Interviewer: The target is a bacterial enoyl-CoA hydratase, with this sequence: MKEKTIDDIKIGDRAFFSKTITETDLILFAGITGDFAPHHVDAEYAKTTMFGQRIVHGMLTAGIANNVITQLVSPGSLALSTEIKYLKPVRIGDTITFEGEIEDIIKEKKIVKIKVACKNQKGEIVIDIKAVNIMRIH

The starting minibinder is: SYLRQNLSPEQRARAERLIIEVVEIVYPRMMQAISERGLSIVYQGRPASEISFDEFRDMVLRDLLQ

Backbone model:
Amino acid sequence: MKEKTIDDIKIGDRAFFSKTITETDLILFAGITGDFAPHHVDAEYAKTTMFGQRIVHGMLTAGIANNVITQLVSPGSLALSTEIKYLKPVRIGDTITFEGEIEDIIKEKKIVKIKVACKNQKGEIVIDIKAVNIMRIH
Amino acid sequence: SYLRQNLSPEQRARAERLIIEVVEIVYPRMMQAISERGLSIVYQGRPASEISFDEFRDMVLRDLLQ
């Protein structure tokens, strides 16, 4: 397996991924993480909230964004930090398109900065992500 | 789904085994949350409290691999 190095990537490189978030995704995420907050998993409670239905864990959707980060910089990259802004709720059945772009490279440190815009089927940005990775797994 | 359309029989068998391992983690935690917190968890239109492990496993496999 050939690893990517800092010289294999460039500013403006883009990657895309699209996924419909399902009830199965939500239930599995709740069970894996232990996050059974009622506005995510309790169908009766969710009806009483301002959302009117269950909403997807923000970190489930944000975690899927790693698909485009992996496309851009893997294999051979490690995550150093991730900044996530939750801008709009995501509901079961929403289709989210993840648009990743390398926005900066600091070659001497082997650091790459990546932005990911997560957009729903209405074209609204629901999550905004800024990731910092290092191109050195060894 | 992409997984359904692009897997060889061998790849599908591996995916099945991995999904079952995840279900083995998820199901007892879900049932514990129902029992301890009184949550009204619904899956595919059914109260999860009425869904057995075997049923849940098959429902998840069908949804992810069908």

Designer: Every structure and outcome here is computed rather than measured, with each effect coming from a comparison of predicted interfaces.

Interviewer: The first mutant combines A33I and D63G. Does it bind more tightly or more loosely than the starting design?

Designer: Far more loosely, by prediction, so the start remains the running best. The binder's I33 rests against target F36, as alanine does, but G63 gives up the aspartate's hydrogen bond to target T24. Binder R37 also loses its bond to the F36 backbone, while binder L64 gains contact with target L28. Glycine can destabilize a helix too, but either mutation could be responsible.

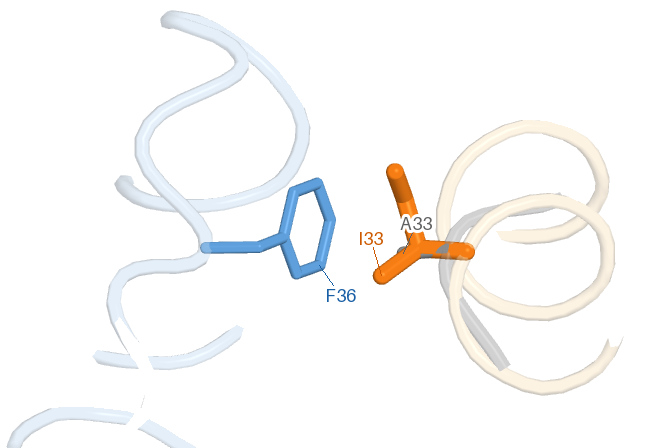
A33I beside target F36, with the old side chain in gray, the new one in orange and target residues in blue. Dashes in these pictures mark polar contacts in a single prediction; only those that persist from model to model count as bonds in the text.

Interviewer: How does R29S with S40K compare with the running best?

Designer: It probably matches it, and neither mutation is kept. The binder's R29 hydrogen-bonds to the backbone of target G31 and I32; serine keeps the G31 bond and still touches target F36. Binder K40 retains the backbone bonds to target D42 and A43 and adds packing against D42. Bonds made by the main chain can survive a new side chain, which may explain the tolerance at 40.

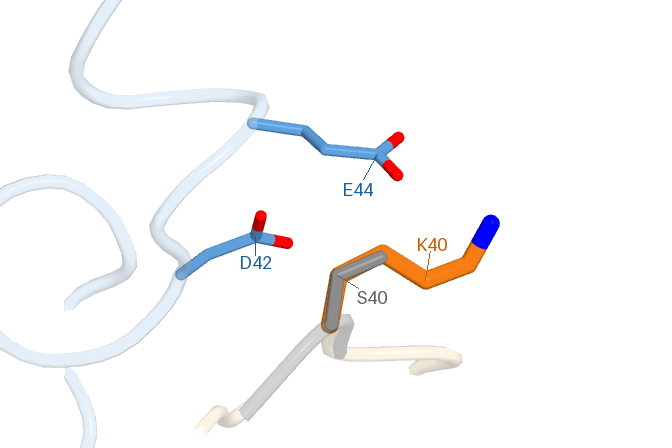
S40K with target D42 and E44.

Interviewer: Would I34V make a stronger or a weaker candidate?

Designer: Neither; it is predicted to be equivalent and is set aside. Position 34, in the binder's first helix, makes no lasting contact with the target as either residue.

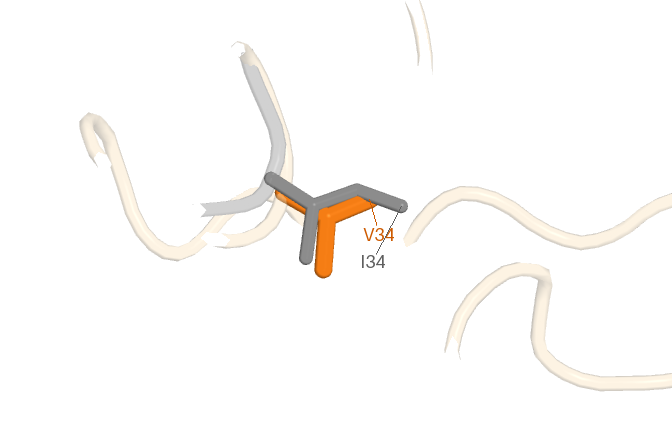
I34V, with no target residue close enough to draw.

Interviewer: Any binding penalty from R37M?

Designer: None is predicted, and no bonus either, so arginine stays. Methionine cannot make the binder's hydrogen bond to the backbone of target F36 and only grazes that residue, while binder L39 gains packing against target P38. Either the bond matters little or the new contact compensates.

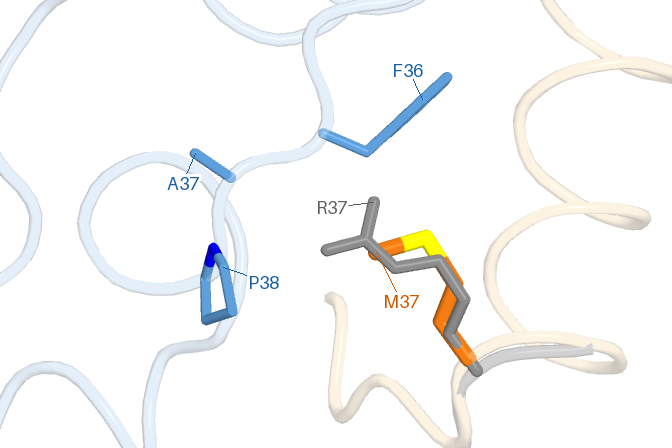
R37M near target F36, A37 and P38.

Interviewer: Suppose someone swaps in M30W. Is that an upgrade?

Designer: No, a predicted downgrade, and it is dropped. Like methionine, the tryptophan in the binder's first helix lies against target F36, and it also reaches target I27. Binder R37 gains packing on F36, but binder I41 loses its contacts with target F36 and V41. The bulky ring seems to displace a useful neighbour.

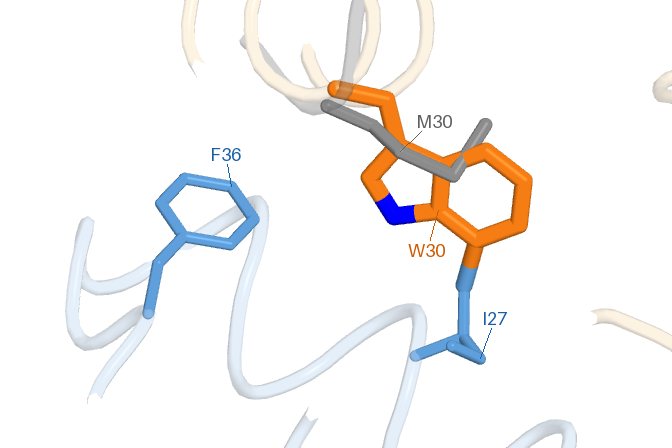
M30W with target I27 and F36.

Interviewer: I41E would impair recognition of the target. True?

Designer: True, according to the prediction, so isoleucine stays. From the binder's loop, it nestles against target F36 and V41. Glutamate keeps V41 and touches target I27, as binder Y43 now does, but it loses F36. A charged group is probably a poor fit among these hydrophobic side chains.

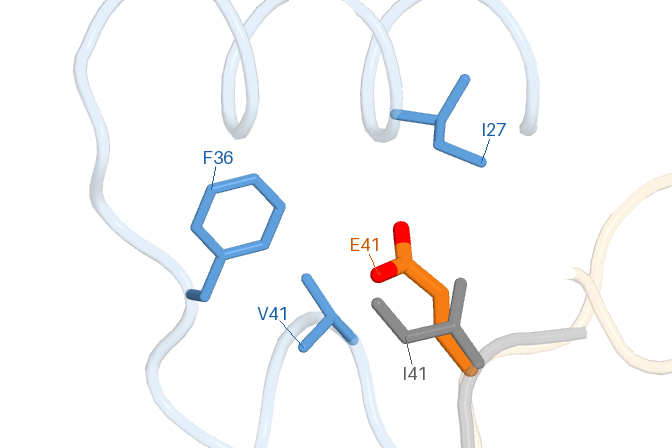
I41E among target I27, F36 and V41.

Interviewer: Is V26F tighter or looser than the running best?

Designer: It is predicted to be much looser, and is discarded. The valine in the binder's first helix fits against target L28 and G31. With phenylalanine, the model finds no reliable way to dock the binder. Glycine lets a partner helix come very close, so I infer there is too little room for a ring.

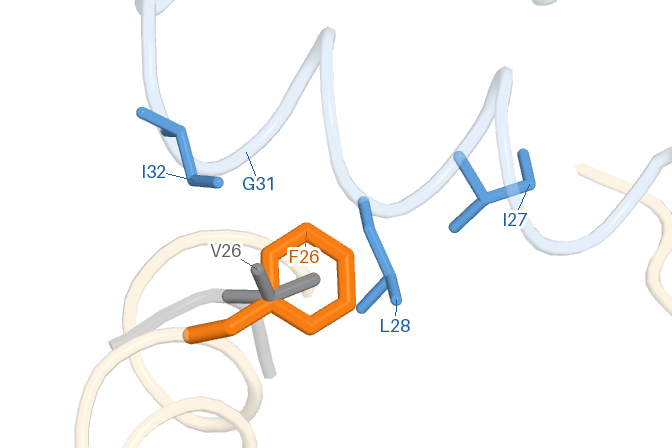
V26F with target I27, L28, G31 and I32.

Interviewer: How do N6G and Q11E together affect binding?

Designer: The mutant probably performs like the running best and does not replace it. Position 6 is in the binder's opening loop and 11 is in its first helix. Neither engages the target steadily, before or after.

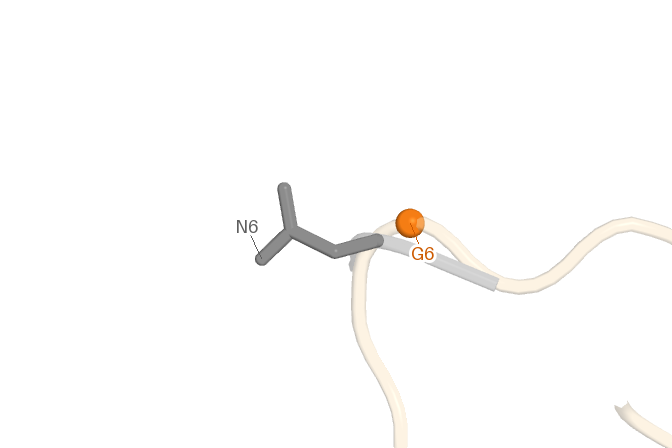
N6G, with no target residue near enough to show.

Interviewer: Is A15M a stronger or a weaker candidate?

Designer: Stronger, the prediction suggests, and it becomes the running best. Neither alanine nor methionine holds a contact with the target from this spot in the binder's first helix, so the contacts don't explain the gain. An effect on the binder's own packing is possible.

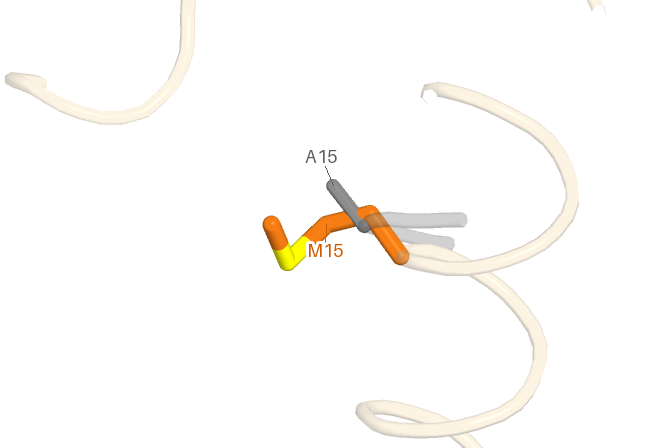
A15M, with no target residue within drawing range.

Interviewer: Does M15L, at that same position, carry a penalty?

Designer: Yes, a predicted penalty, so M15 is retained. Leucine has no stable target contact either. Since methionine beats both alanine and leucine, its long, flexible shape may matter more than hydrophobicity alone, though that is a guess.

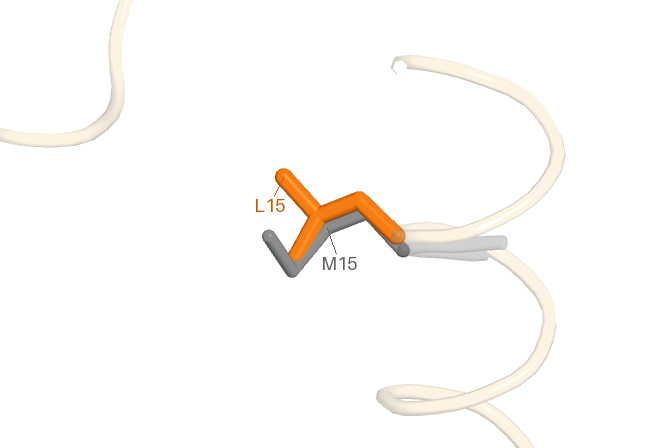
M15L, with no target residue close enough to appear.

Interviewer: Would swapping in Y43N be an upgrade?

Designer: No, the model shows a steep downgrade, and tyrosine stays. In the binder's loop, it lies against target E23 and T24 and hydrogen-bonds to T24. Asparagine still bonds to T24, even to its backbone, but trades E23 for target I27. Elsewhere, binder R29 loses its bond to target I32, binder D63 its bond to T24, and binder M30 slips from target F36 to I27. The ring probably helps seat the whole binder, and the new contacts don't make up for it.

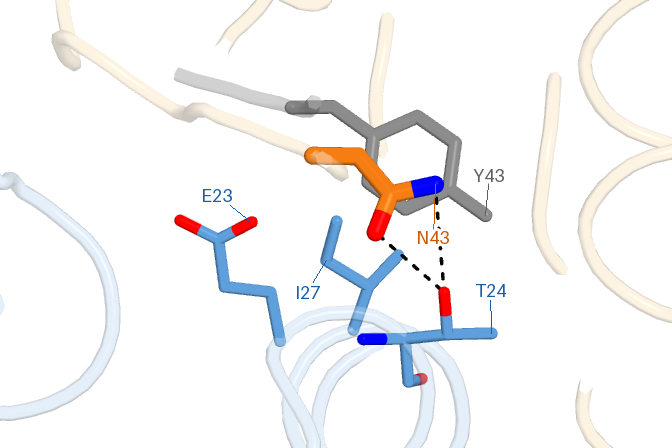
Y43N with target E23, T24 and I27.

Interviewer: Y2E with D63N would impair recognition. Is that true?

Designer: True, recognition is predicted to suffer, and the pair is dropped. Binder position 2 goes from no steady contact to brushing target F17. In the binder's second helix, N63 touches target T24 but lacks the aspartate's hydrogen bond. That bond also disappears in the D63G mutant, which makes it a plausible cause, though neither mutant isolates it.

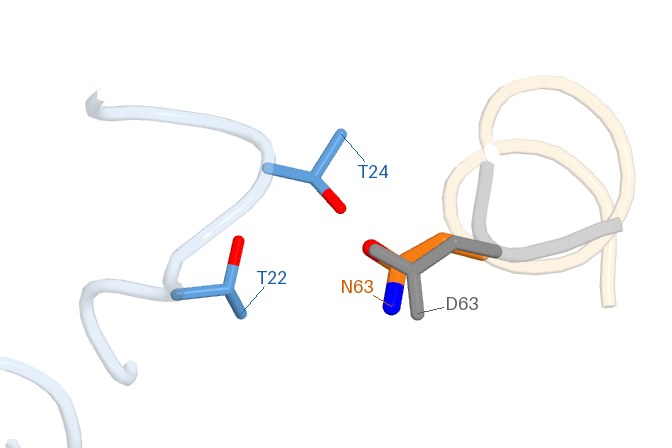
D63N near target T22 and T24.

Interviewer: Is a mutant with V26Y and Y43S tighter or looser?

Designer: Far looser in the prediction, with no dependable bound arrangement, so the running best stands. The mutations put a ring where the binder's valine meets target L28 and G31, and remove one from against target E23 and T24. Both resemble earlier damaging changes, and their effects can't be separated here.

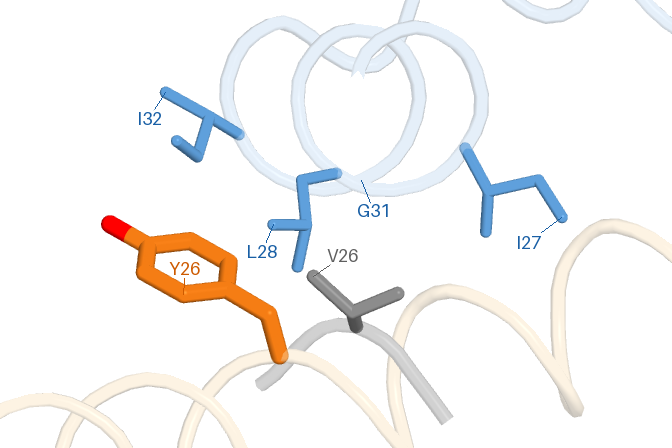
V26Y with target I27, L28, G31 and I32.

Interviewer: How does R29M with Y43L measure up?

Designer: It probably falls far short of the running best, and is not kept. The binder's M29 still touches target F36 but makes no bonds to the backbone of target G31 and I32. Binder L43 packs against target E23 and I27, abandoning T24. Binder L64 leaves T24 too, despite new contacts such as a bond from binder D63 to target T22. Both mutations remove hydrogen bonds, so either could contribute.

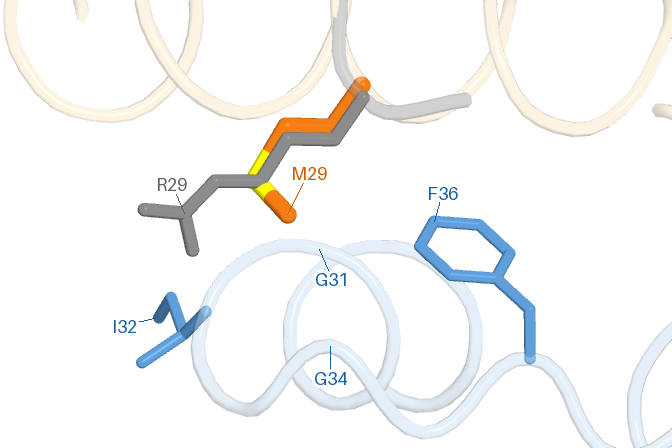
R29M near target G31, I32, G34 and F36.

Interviewer: Would V26T with I41A be a stronger or a weaker candidate?

Designer: Much weaker, it seems: the prediction settles on no convincing complex, and the mutant is discarded. Threonine is about valine's size but brings a hydroxyl toward target L28 and G31. Alanine shortens the binder side chain that meets target F36 and V41. Weakening both hydrophobic contacts at once may be too much.

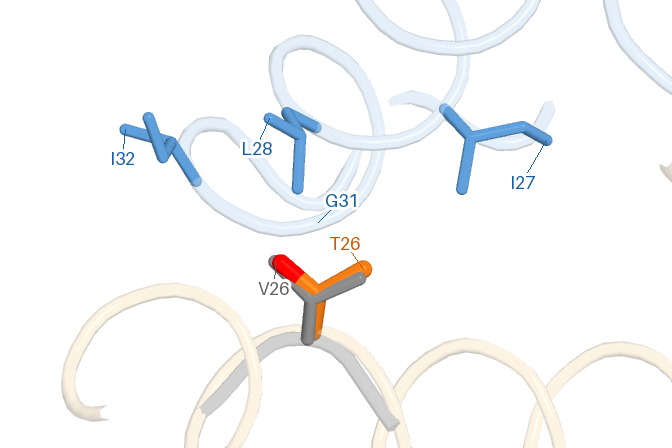
V26T with target I27, L28, G31 and I32.

Interviewer: Is there a penalty for V42D with Q44K?

Designer: Yes, a large one is predicted, so both are rejected. These binder loop positions keep their backbone bonds, 42 to target R54 and 44 to target E23. However, the aspartate loses valine's packing against target A43, and binder L64 comes off target T24. The new charges look complementary to R54 and E23, yet no salt bridge appears, so there may be nothing to repay the lost packing.

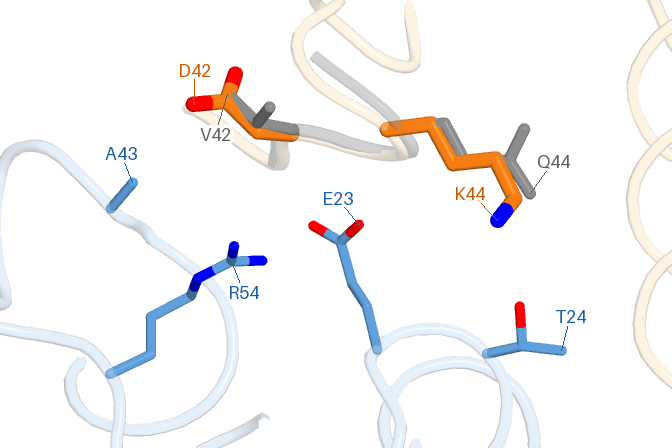
V42D and Q44K with target E23, T24, A43 and R54.

Interviewer: Suppose Y2E goes in with R4G. An upgrade?

Designer: Yes, a predicted upgrade, and this becomes the running best. Both sit in the binder's opening loop, without steady target contact before or after, so the contacts offer no explanation. The pair makes the binder more negative, but I can't credit that or either mutation alone.

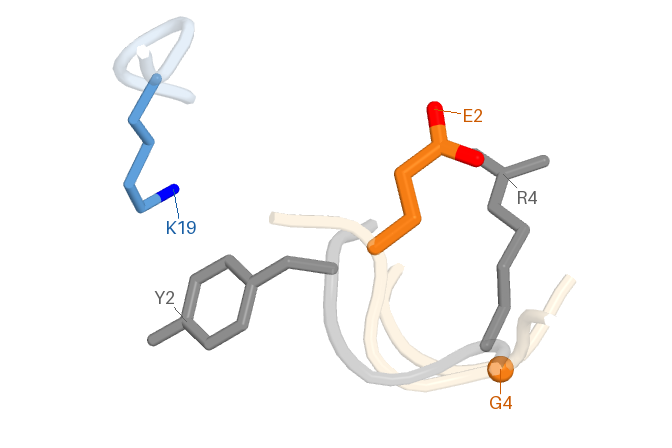
Y2E and R4G, with target K19.

Interviewer: L39I with I41F would impair recognition. True or not?

Designer: True, and severely in the prediction, so the running best is unchanged. The binder's I39 packs against target V41 and D42, which leucine only skims. Binder F41 keeps isoleucine's partners, target F36 and V41, and binder Y43 gains target I27. But binder M30 loses F36. This recalls M30W in reverse, hinting that positions 30 and 41 share limited space, though L39I may also contribute.

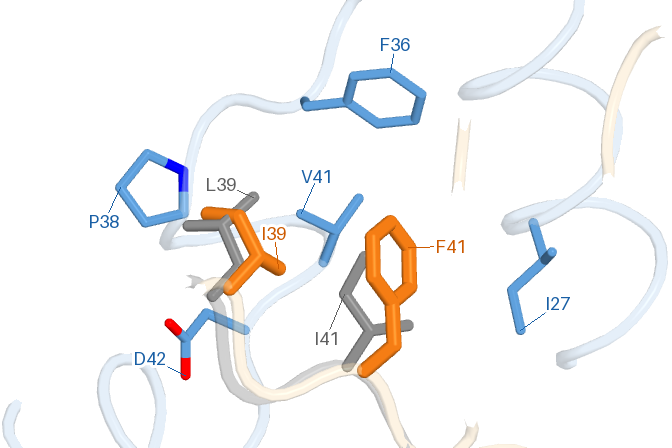
L39I and I41F with target I27, F36, P38, V41 and D42.

Interviewer: Which design is best overall?

Designer: The one carrying Y2E, R4G and A15M, which is predicted to bind far better than the start. Its interface is confidently modelled and nearly unchanged, with binder V60 now also touching target T24. Its sequence is: SELGQNLSPEQRARMERLIIEVVEIVYPRMMQAISERGLSIVYQGRPASEISFDEFRDMVLRDLLQ

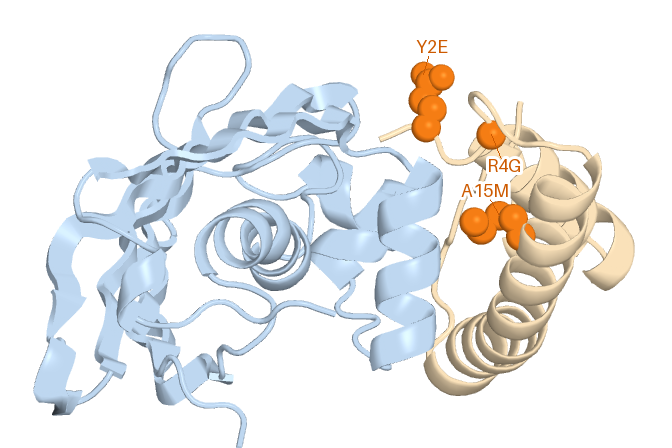
The whole final complex, with the target in pale blue, the binder in pale orange and side chains that differ from the start as orange spheres.

Interviewer: What does this target want from a binder?

Designer: The predictions favor a compact hydrophobic residue like valine at binder position 26, against target L28 and G31, and medium-sized ones, M30 and I41, around target F36. They favor the binder's Y43 against target E23 and T24 and, less certainly, D63 bonding to T24, V42 against target A43, and a hydrogen-bond donor at 29. The binder loop's backbone bonds at 40, 42 and 44 persist in the best design, as does hydrophobic packing from binder V22, F56, V60 and L64, which are never mutated.

Binder positions 34, 37 and 40 tolerate the substitutions tried. The predictions argue against rings at 26 and 30, and possibly 41, against a negative charge at 41, and against giving up the tyrosine at 43. They favor preserving this interface while exploring outside it, where M15 and the pairing of E2 with G4 bring the only predicted gains.